The target was the reductase component of FADH(2)-dependent resorcinol hydroxylase from Rhizobium sp.

Target sequence: MTSALFGLNNLAPEGVGQNFRTTMRRFPATVTVITACATGDQRDHGMTVTAVTSVSMEPPSLLVCLNNRTFLHELLLCRPDFIVNVLTQDQIALSDAFSGKVSPEERFRNGEWQRHDNGVLYLPTAHAAIACRRVAAMPYGTHTVFIGQVVSADVSETTRPLLYENAQYCAASPAGLSA

Starting minibinder sequence: MYRVMGFAKTDDPDFYDNGLGDGEAMVDSKIVKTKEEAKEEVKYLKEKYKDDKMGQSLVIRIL

Structure prediction before any mutation:
Amino acid sequence: MTSALFGLNNLAPEGVGQNFRTTMRRFPATVTVITACATGDQRDHGMTVTAVTSVSMEPPSLLVCLNNRTFLHELLLCRPDFIVNVLTQDQIALSDAFSGKVSPEERFRNGEWQRHDNGVLYLPTAHAAIACRRVAAMPYGTHTVFIGQVVSADVSETTRPLLYENAQYCAASPAGLSA
Amino acid sequence: MYRVMGFAKTDDPDFYDNGLGDGEAMVDSKIVKTKEEAKEEVKYLKEKYKDDKMGQSLVIRIL
């Protein structure tokens, strides 16, 4: 039995889980809404997500890390196309809607959603829209890391992205400047 | 094949936490072969969860 494979990795030391959650709440993050499309009764879905980061440039790729108990997780396991909609600072209401403050049936009523060529709704008014195709999924613990190969990416030069830190929406300022 | 899933609002601390997710979590799922079986599973889930908070917020989705 090697240390890397010992079962102790499945049991956190007492208090570490709570400390980790507290720490990550102070980890500033860009706010996105990830959209995808299913067949059957539930065609379009979206969820507010902050766990997004770049992976590769050859090919251009990002990852999203999703809790296994979310519907978006289930969609990305069986449907490869998704879009990362990076929100602007004036789109807090959309972030709130897609983080559970509005019912799933009503979330898309606000916003100027358009249908991308891949069949997924996207937000042309977002700070950025990144259309992806899932090429890998790695389950780990409570979450799955999905690798998305970037099919297209557009960013606005005239808007600023929405951030979230310590349960508050916020905006970045250049470091070293005083009010 | 149809995956029938029940989702409910949750205060479960399982969500990886910048504090933003969609506010619900899967509480049950089953894979069945036919649409008729999927409809029966929907009825079963509504009955199974009718008497608690999860039943009052239950959203059923089929893939």
């Amino acid at each position: 039995m090697t240390s890397a494979l010992f079962g102790l990795n499945n049991l956190a030391p007492e208090g570490v889980g709570q400390n980790f959650r507290t720490t990550m709440r102070r980890f500033p993050a860009t706010v996105t809404v990830i959209t995808a499309c299913a067949t059957g009764d539930q065609r379009d879905h979206g969820m507010t997500v902050t766990a997004v980061t770049s992976v590769s440039m050859e090919p251009p790729s990002l990852l999203v890390c999703l809790n296994n108990r979310t519907f978006l997780h289930e969609l990305l396991l069986c449907r490869p196309d998704f879009i990362v909609n990076v929100l602007t600072q004036d789109q807090i209401a959309l972030s709130d809607a897609f983080s559970g403050k509005v019912s799933p049936e009503e979330r898309f009523r606000n916003g100027e959603w358009q249908r991308h060529d891949n069949g997924v709704l996207y937000l042309p008014t977002a700070h950025a829209a990144i259309a992806c195709r899932r090429v890998a999924a790695m389950p780990y613990g409570t979450h799955t890391v999905f690798i998305g190969q970037v099919v297209s990416a557009d960013v606005s030069e005239t808007t600023r992205p929405l951030l979230y830190e310590n349960a508050q929406y916020c905006a970045a300022s250049p470091a070293g400047l005083s009010a | 094949m149809y995956r029938v899933m029940g989702f409910a609002k949750t205060d479960d601390p399982d969500f990886y936490d910048n504090g933003l997710g969609d506010g619900e979590a899967m509480v049950d799922s089953k894979i069945v072969k036919t649409k008729e079986e999927a409809k029966e599973e929907v009825k079963y889930l509504k009955e199974k969860y009718k008497d608690d908070k999860m039943g009052q917020s239950l959203v059923i989705r089929i893939l």

Everything said here about structures and binding came from computational prediction, not measurement.

The first candidate carried the binder substitutions Asn18→Val, Leu20→Trp and Met26→Tyr. In the binder's loop, Asn18 had only grazed the target, while Leu20 had rested on target Val31, Thr48 and Tyr164. Met26, in the second strand, had contacted target Arg69 and Glu74. The variant was predicted to bind more weakly than the running best, the starting design. Val18 reached target His143, but Trp20 traded Val31 for target Tyr169, and Tyr26 lost Glu74. The larger rings may have fitted less well.

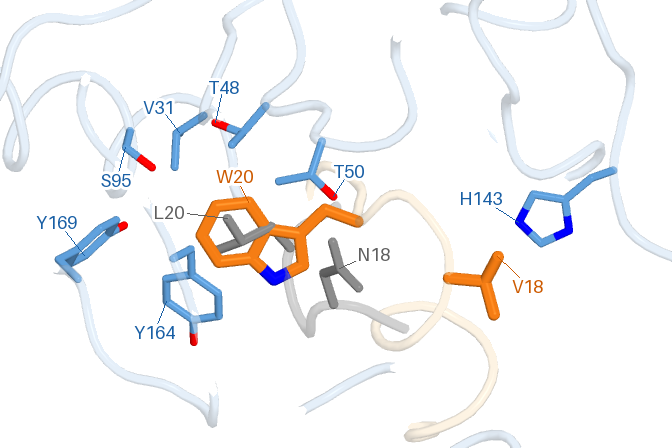
Leu20→Trp and Asn18→Val, with old side chains in gray, new ones in orange, and target residues including Val31, His143 and Tyr164 in blue. The close-ups each come from a single predicted structure, whose polar contacts are dashed; the text follows the consensus of the predictions, so the two can differ.

Asp12→Glu, Asp14→Met and Ile60→Tyr replaced two loop aspartates that had brushed target Arg69, Asn67 and His143, and a third-strand residue with no lasting contact. Together they were computed to reduce affinity sharply. The binder could not be placed reliably, so contacts offered no explanation.

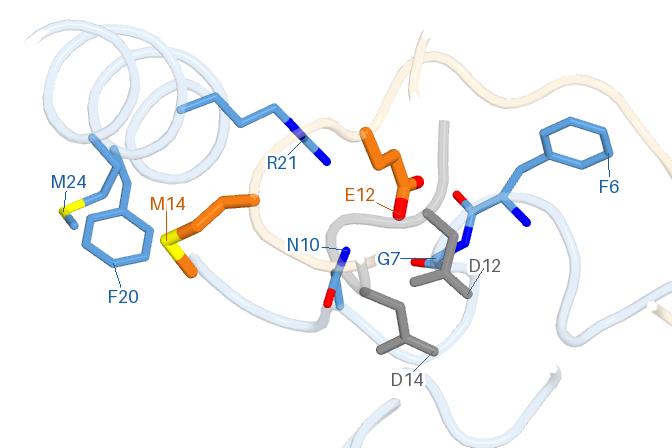
Asp14→Met and Asp12→Glu near target Phe20, Arg21 and Met24, with the old binder overlaid on the new pose.

The next candidate combined Tyr16→Gly, Ile62→Arg and Leu63→Val. Tyr16 had lain against target Met24 and His143, Ile62 had skimmed target Gln42, and Leu63 had covered the target's helical Phe71, Glu74, Leu75 and Cys78. Afterward, predicted affinity was lower. No dependable complex emerged, although valine may have been too short to span that helical patch.

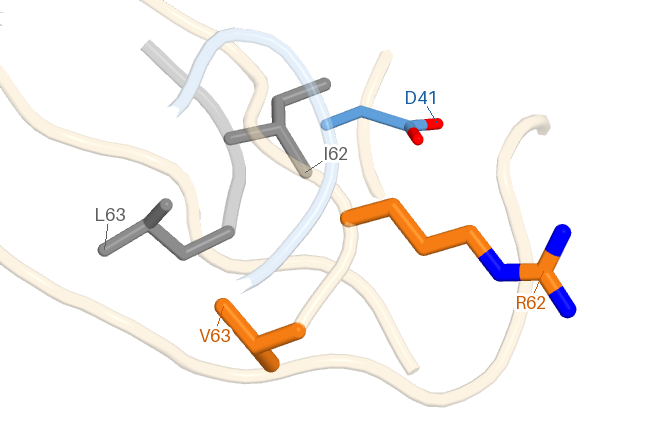
Leu63→Val and Ile62→Arg near target Asp41, with the old binder overlaid on the new pose.

Asp22→Met and Leu63→Lys altered a loop residue resting on target Met47 and the same terminal leucine. This variant was expected to bind far more weakly than the running best. Its placement was uncertain, but a charge on the largely nonpolar patch was one plausible cost.

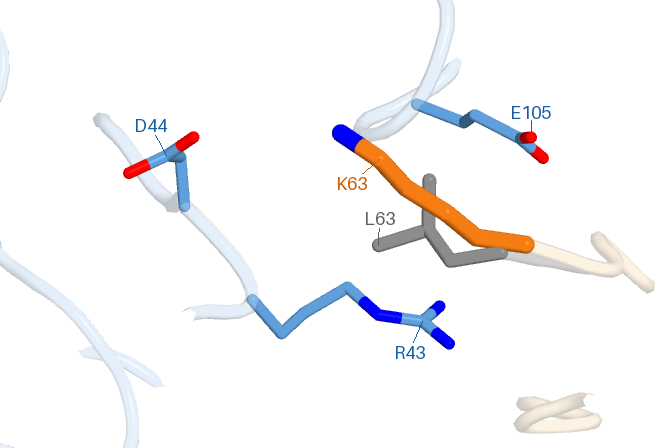
Leu63→Lys near target Arg43, Asp44 and Glu105, with the old binder overlaid on the new pose.

Phe15→Asp, Tyr16→Asp and Glu24→Gln came next. Phe15 had leaned on target Asn67 and Thr70, Tyr16 on target Met24 and His143, and Glu24 had made only glancing contacts. The combination was modelled as roughly affinity-neutral. Asp15 disengaged, while Asp16 hydrogen-bonded to target Asn67 and His143, perhaps offsetting the lost aromatic packing. The starting design stayed.

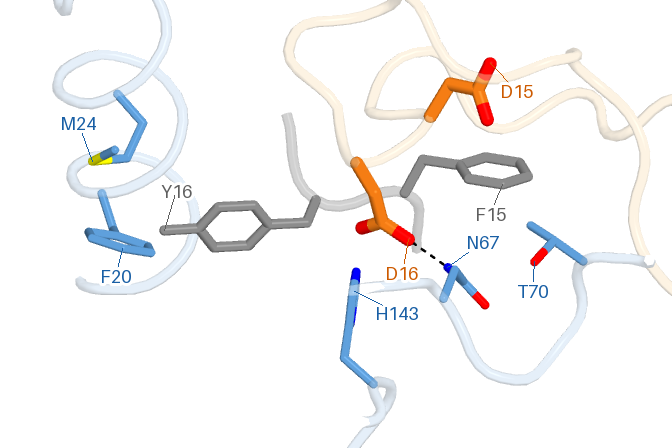
Tyr16→Asp and Phe15→Asp with target Met24, Asn67, Thr70 and His143.

Met5→Val and Tyr16→Phe changed a first-strand residue lying across target Phe71 and Glu74, and the tyrosine beside target His143. Predicted affinity was then much lower. No reliable arrangement was found; short, branched valine may have lacked methionine's reach, though the missing hydroxyl could also have mattered.

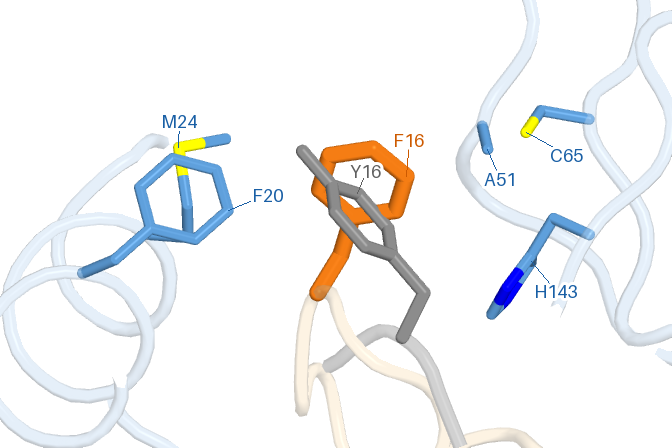
Tyr16→Phe with target Phe20, Met24 and His143.

Another candidate joined Lys9→His, Glu24→Asp and Leu63→Arg. Lys9 had hydrogen-bonded to the backbone of target Gly100, Glu24 had grazed target Arg69 and Pro104, and Leu63 had occupied the helical patch. Binding was predicted to be probably weaker than that of the running best. Arg63 formed a salt bridge with target Glu74 but abandoned Phe71 and Leu75, and His9 lost the backbone bond. The new charge pair apparently did not repay those losses.

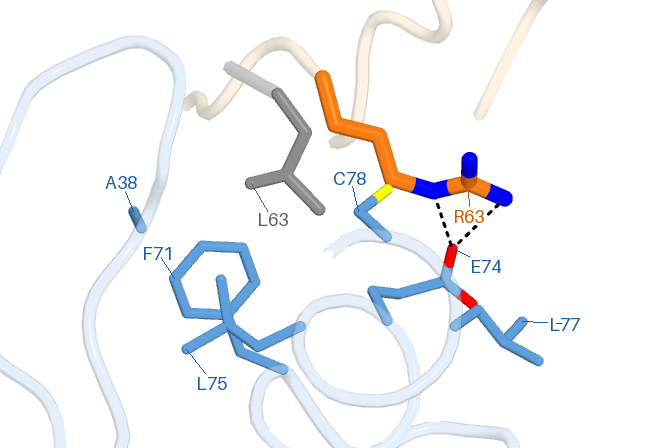
Leu63→Arg with target Phe71, Glu74, Leu75 and Cys78.

Met5→Val, Asp22→Gln and Met26→Gln replaced residues whose target partners had included Phe71, Met47 and Arg69, respectively. The set was computed to be strongly affinity-reducing. Without a trustworthy complex, the removal of both methionines from around target Glu74 remained only a possible cause.

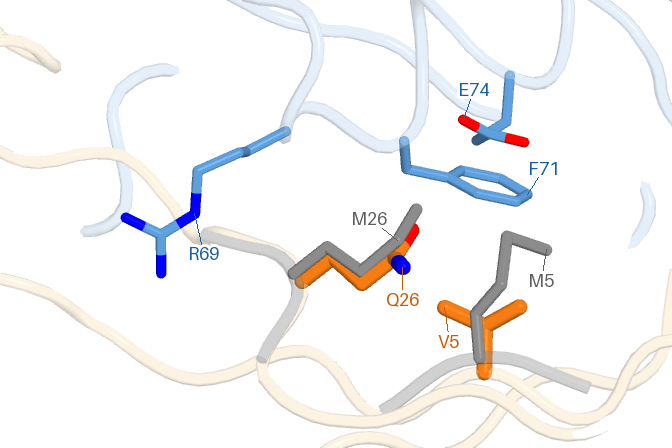
Met26→Gln and Met5→Val with target Arg69, Phe71 and Glu74.

Tyr16→Asp, Asn18→Asp and Leu63→Ser changed the tyrosine on target Met24 and His143, the loosely engaged asparagine, and the leucine on the helical patch. Modelled affinity fell. Asp18 gained a salt bridge with target Arg25, but Asp16 held no stable contact and Ser63 scarcely reached target Cys78. Lost hydrophobic coverage may have outweighed the polar gains.

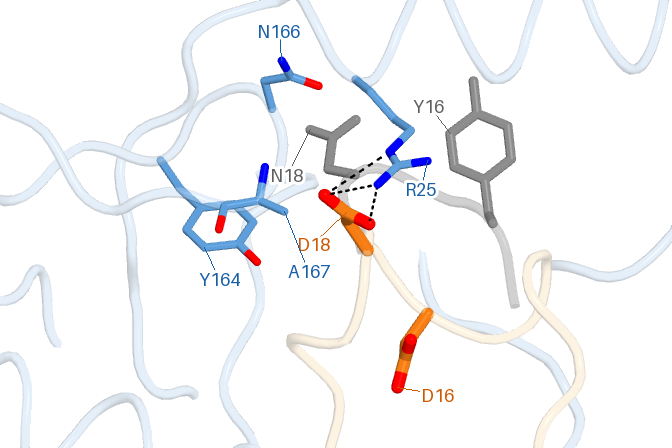
Asn18→Asp and Tyr16→Asp near target Arg25, Tyr164 and Ala167, with the old binder overlaid on the new pose.

Pro13→Asp, Leu20→Tyr and Arg61→Ser followed. Pro13's backbone had bonded to target Arg21, Leu20 had sat against target Val31, Thr48 and Tyr164, and third-strand Arg61 against target Phe71 and Pro104. Predicted binding was on par with the running best, which was kept. The binder shifted: Asp13 came free, Tyr20 exchanged Val31 for target Val49 and Ser99, and Ser61 hydrogen-bonded to target Gln42. Gains and losses seemed to cancel.

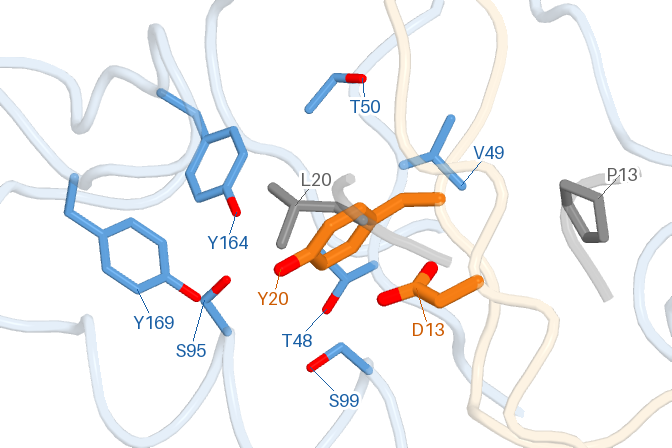
Leu20→Tyr and Pro13→Asp with target Thr48, Val49, Ser99 and Tyr164.

Met5→Arg, Lys9→Thr and Asp17→Asn altered the methionine on target Phe71, the lysine bonded to target Gly100, and a loop residue just touching target Met24. They amounted to a large loss of computed affinity. The binding position was unresolved, but Met5 had now been replaced in three severe declines, suggesting that its flexible, nonpolar chain mattered.

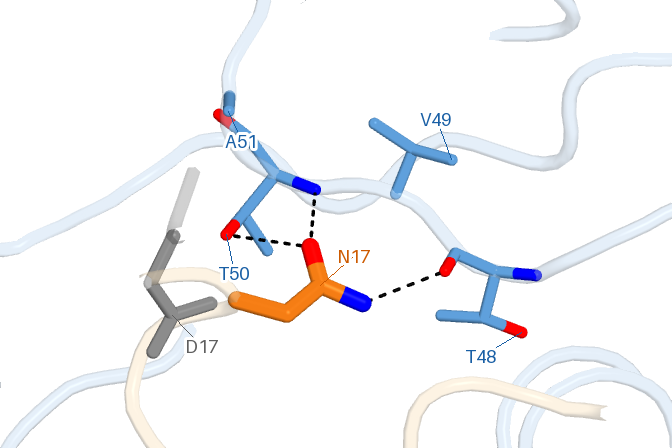
Asp17→Asn near target Thr48 through Ala51, with the old binder overlaid on the new pose.

Arg61→Asn and Ile62→His changed third-strand neighbors, one against target Phe71 and Pro104, the other grazing target Gln42. Afterward, predicted affinity was probably lower. Neither new residue kept a contact, and the binder moved, separating its Met5 from target Phe71. Contact between position 61 and Phe71, which serine had preserved, may have helped seat the strands.

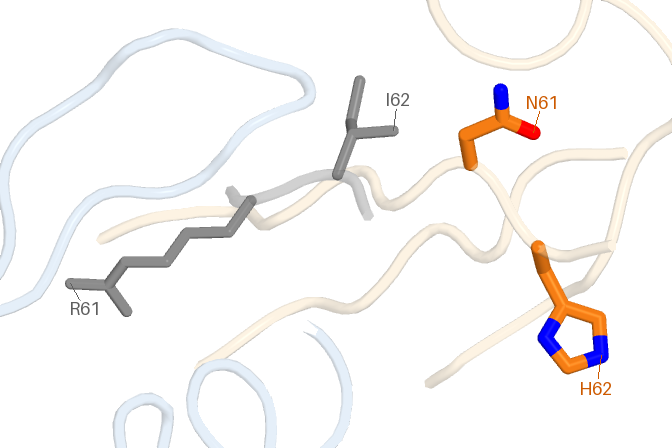
Arg61→Asn and Ile62→His, with the old binder overlaid on the new pose and no target residue near enough to draw.

Asp17→Phe, Ala25→Val and Leu63→Gly replaced residues near target Met24, on target Arg69 and on the helical patch, respectively. The variant was expected, with some doubt, to bind more weakly than the running best. Phe17 settled against target Phe20, Met24 and His143, and Val25 kept Arg69. Glycine, however, left the patch, the likeliest cost.

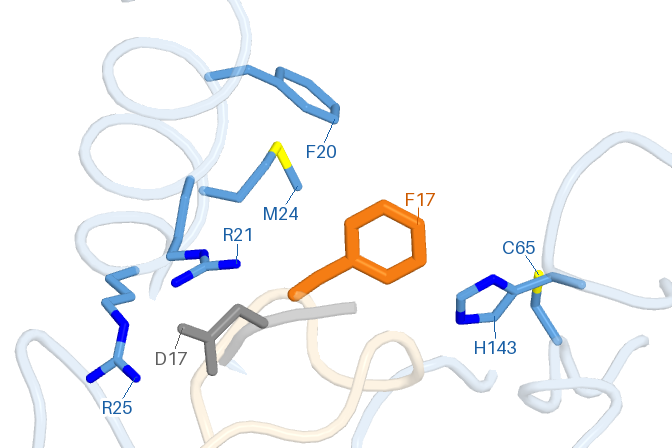
Asp17→Phe with target Phe20, Met24 and His143.

Lys9→Leu, Asp22→Gln and Glu24→Gln removed charges from residues that had met target Gly100, Met47 and, faintly, Arg69 and Pro104. The change was affinity-reducing in the prediction. Gln22 bonded to target Ser99 through the backbone and Gln24 to target Arg107, but Leu9 detached. The binder also shifted, breaking its Arg3 salt bridge to target Glu74 and its Met5 contact with target Phe71, which perhaps outweighed the new bonds.

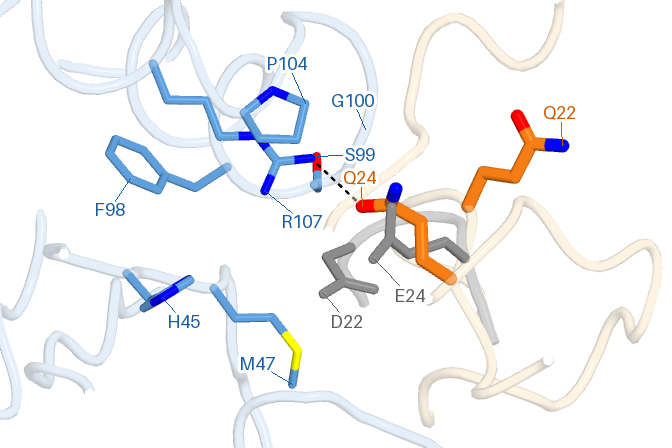
Glu24→Gln and Asp22→Gln with target Met47, Ser99 and Arg107.

The next candidate carried Val27→Ile, Glu36→Lys and Arg61→Tyr. Val27 had brushed target Arg69, helical Glu36 had made no regular contact, and Arg61 had lain on target Phe71 and Pro104. Predicted affinity was higher, and this became the running best. Tyr61 packed against target Arg43 and Phe71, binder Gly23 gained a backbone bond to target Ser99, and Ile27 and Lys36 had no stable target partners. A ring plausibly suited those cationic and aromatic neighbors, though its effect was not isolated.

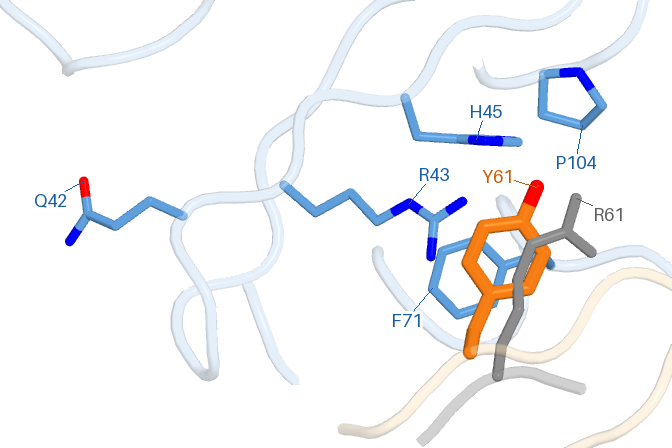
Arg61→Tyr with target Arg43, Phe71 and Pro104.

On that background, Arg3→Lys and Glu24→Tyr replaced residues salt-bridged to target Glu74 and Arg107, respectively. The variant was predicted to bind more strongly than the running best and replaced it. Lys3 kept its bridge, Tyr24 lay over target Ser103 and Pro104, and binder Asp22 hydrogen-bonded to target His45, Gly100 and Arg107, while the Gly23 bond disappeared. Aromatic rings pack well against proline, which may have helped seat the adjoining binder loop.

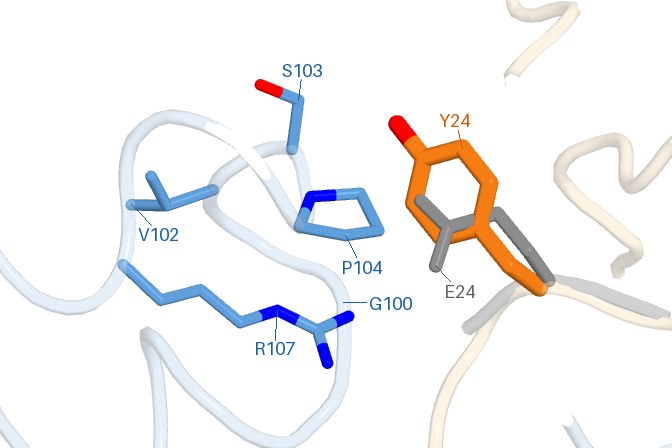
Glu24→Tyr with target Ser103, Pro104 and Arg107.

Tyr16→Asp, Ser29→Glu and Gln56→Glu followed. By then Tyr16 only skimmed target Ser99, and the other two, in the second strand and second helix, lacked lasting contacts. The set was computed to be slightly affinity-enhancing and was carried forward. Asp16 merely grazed target Arg25 and the glutamates stayed unengaged, but binder Phe15 and Asn18 gained hydrogen bonds to target Asn67 and Thr50, while Asp22 lost its bond to target His45. The benefit may have come indirectly, through loop rearrangement.

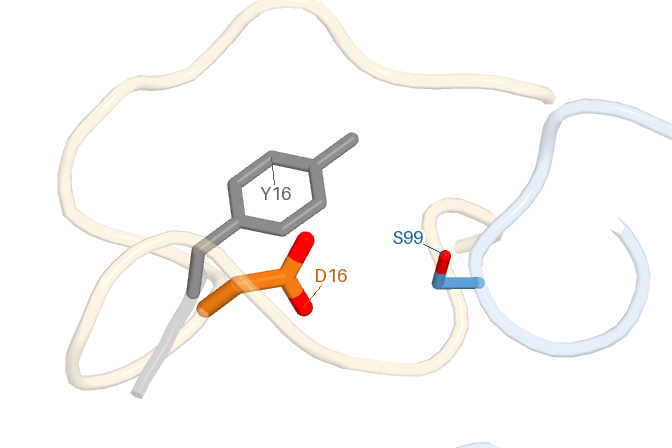
Tyr16→Asp with target Ser99.

Asn18→Asp, Gly21→Asp and Tyr61→Arg were tried together. Asn18 had contacted target Arg25 and Thr50, Gly21 had hovered near target Met47 and Ser99, and Tyr61 had rested on target Arg43 and Phe71. Predicted affinity was about the same, so the running best stayed. Asp18 moved to target Met24, Asp21 remained loosely engaged, and Arg61 kept Phe71 while bonding to target Gln42. Tyrosine therefore seemed dispensable at position 61 in this setting.

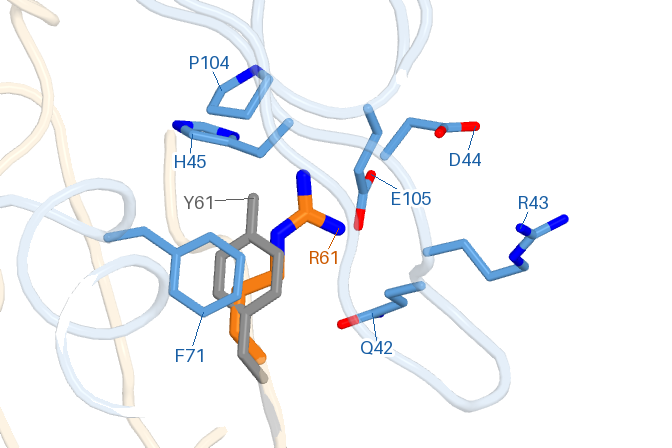
Tyr61→Arg with target Gln42, Arg43 and Phe71.

Asp16→Tyr, Ile27→Val and Glu41→Tyr changed two residues lightly touching target Arg25 and Arg69, and a helix residue without a regular partner. The variant was expected to bind more weakly than the running best. The new side chains made little or no contact, while the binder's hydrogen bonds to target Asn67 and Thr50 vanished, consistent with position 16 influencing the loop's shape.

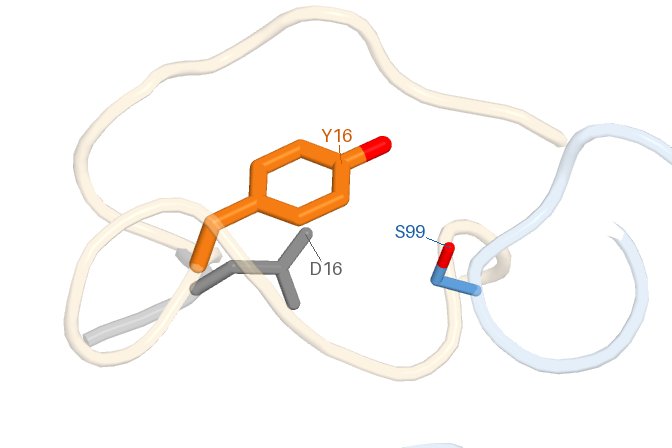
Asp16→Tyr with target Ser99.

The best design overall carried Arg3→Lys, Tyr16→Asp, Glu24→Tyr, Val27→Ile, Ser29→Glu, Glu36→Lys, Gln56→Glu and Arg61→Tyr. Its interface was modelled with confidence, and its predicted binding was far better than the starting design's.

Final sequence: MYKVMGFAKTDDPDFDDNGLGDGYAMIDEKIVKTKKEAKEEVKYLKEKYKDDKMGESLVIYIL

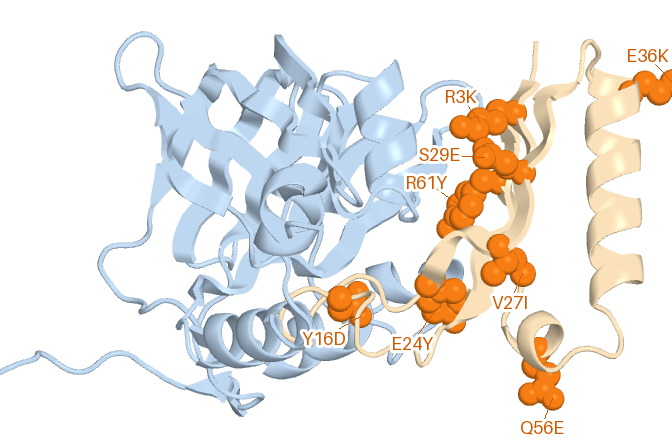
The final complex, with the target in pale blue, the binder in pale orange and the substituted side chains as orange spheres.

Above all, the predictions favored nonpolar coverage of the target helix around Phe71, supplied by binder Met5, Phe7 and Leu63. Beside these they favored a positive residue at position 3 for target Glu74, Met26 against target Arg69, and a residue at 61 that reached Phe71, such as tyrosine or arginine. Elsewhere, the preferred design placed Tyr24 on target Pro104, Lys9 and Asp22 at target Gly100, the Asp22 charge against target Arg107, and Leu20 against target Val31 and Tyr164. Its loop, with aspartate at 16, hydrogen-bonded to target Asn67, Thr50 and His143. The predictions disfavored candidates that replaced Met5, shortened or charged Leu63, or gave up Lys9, Asp22 or Met26, even when new polar contacts appeared. Because substitutions always came in groups, each of these preferences remained an inference.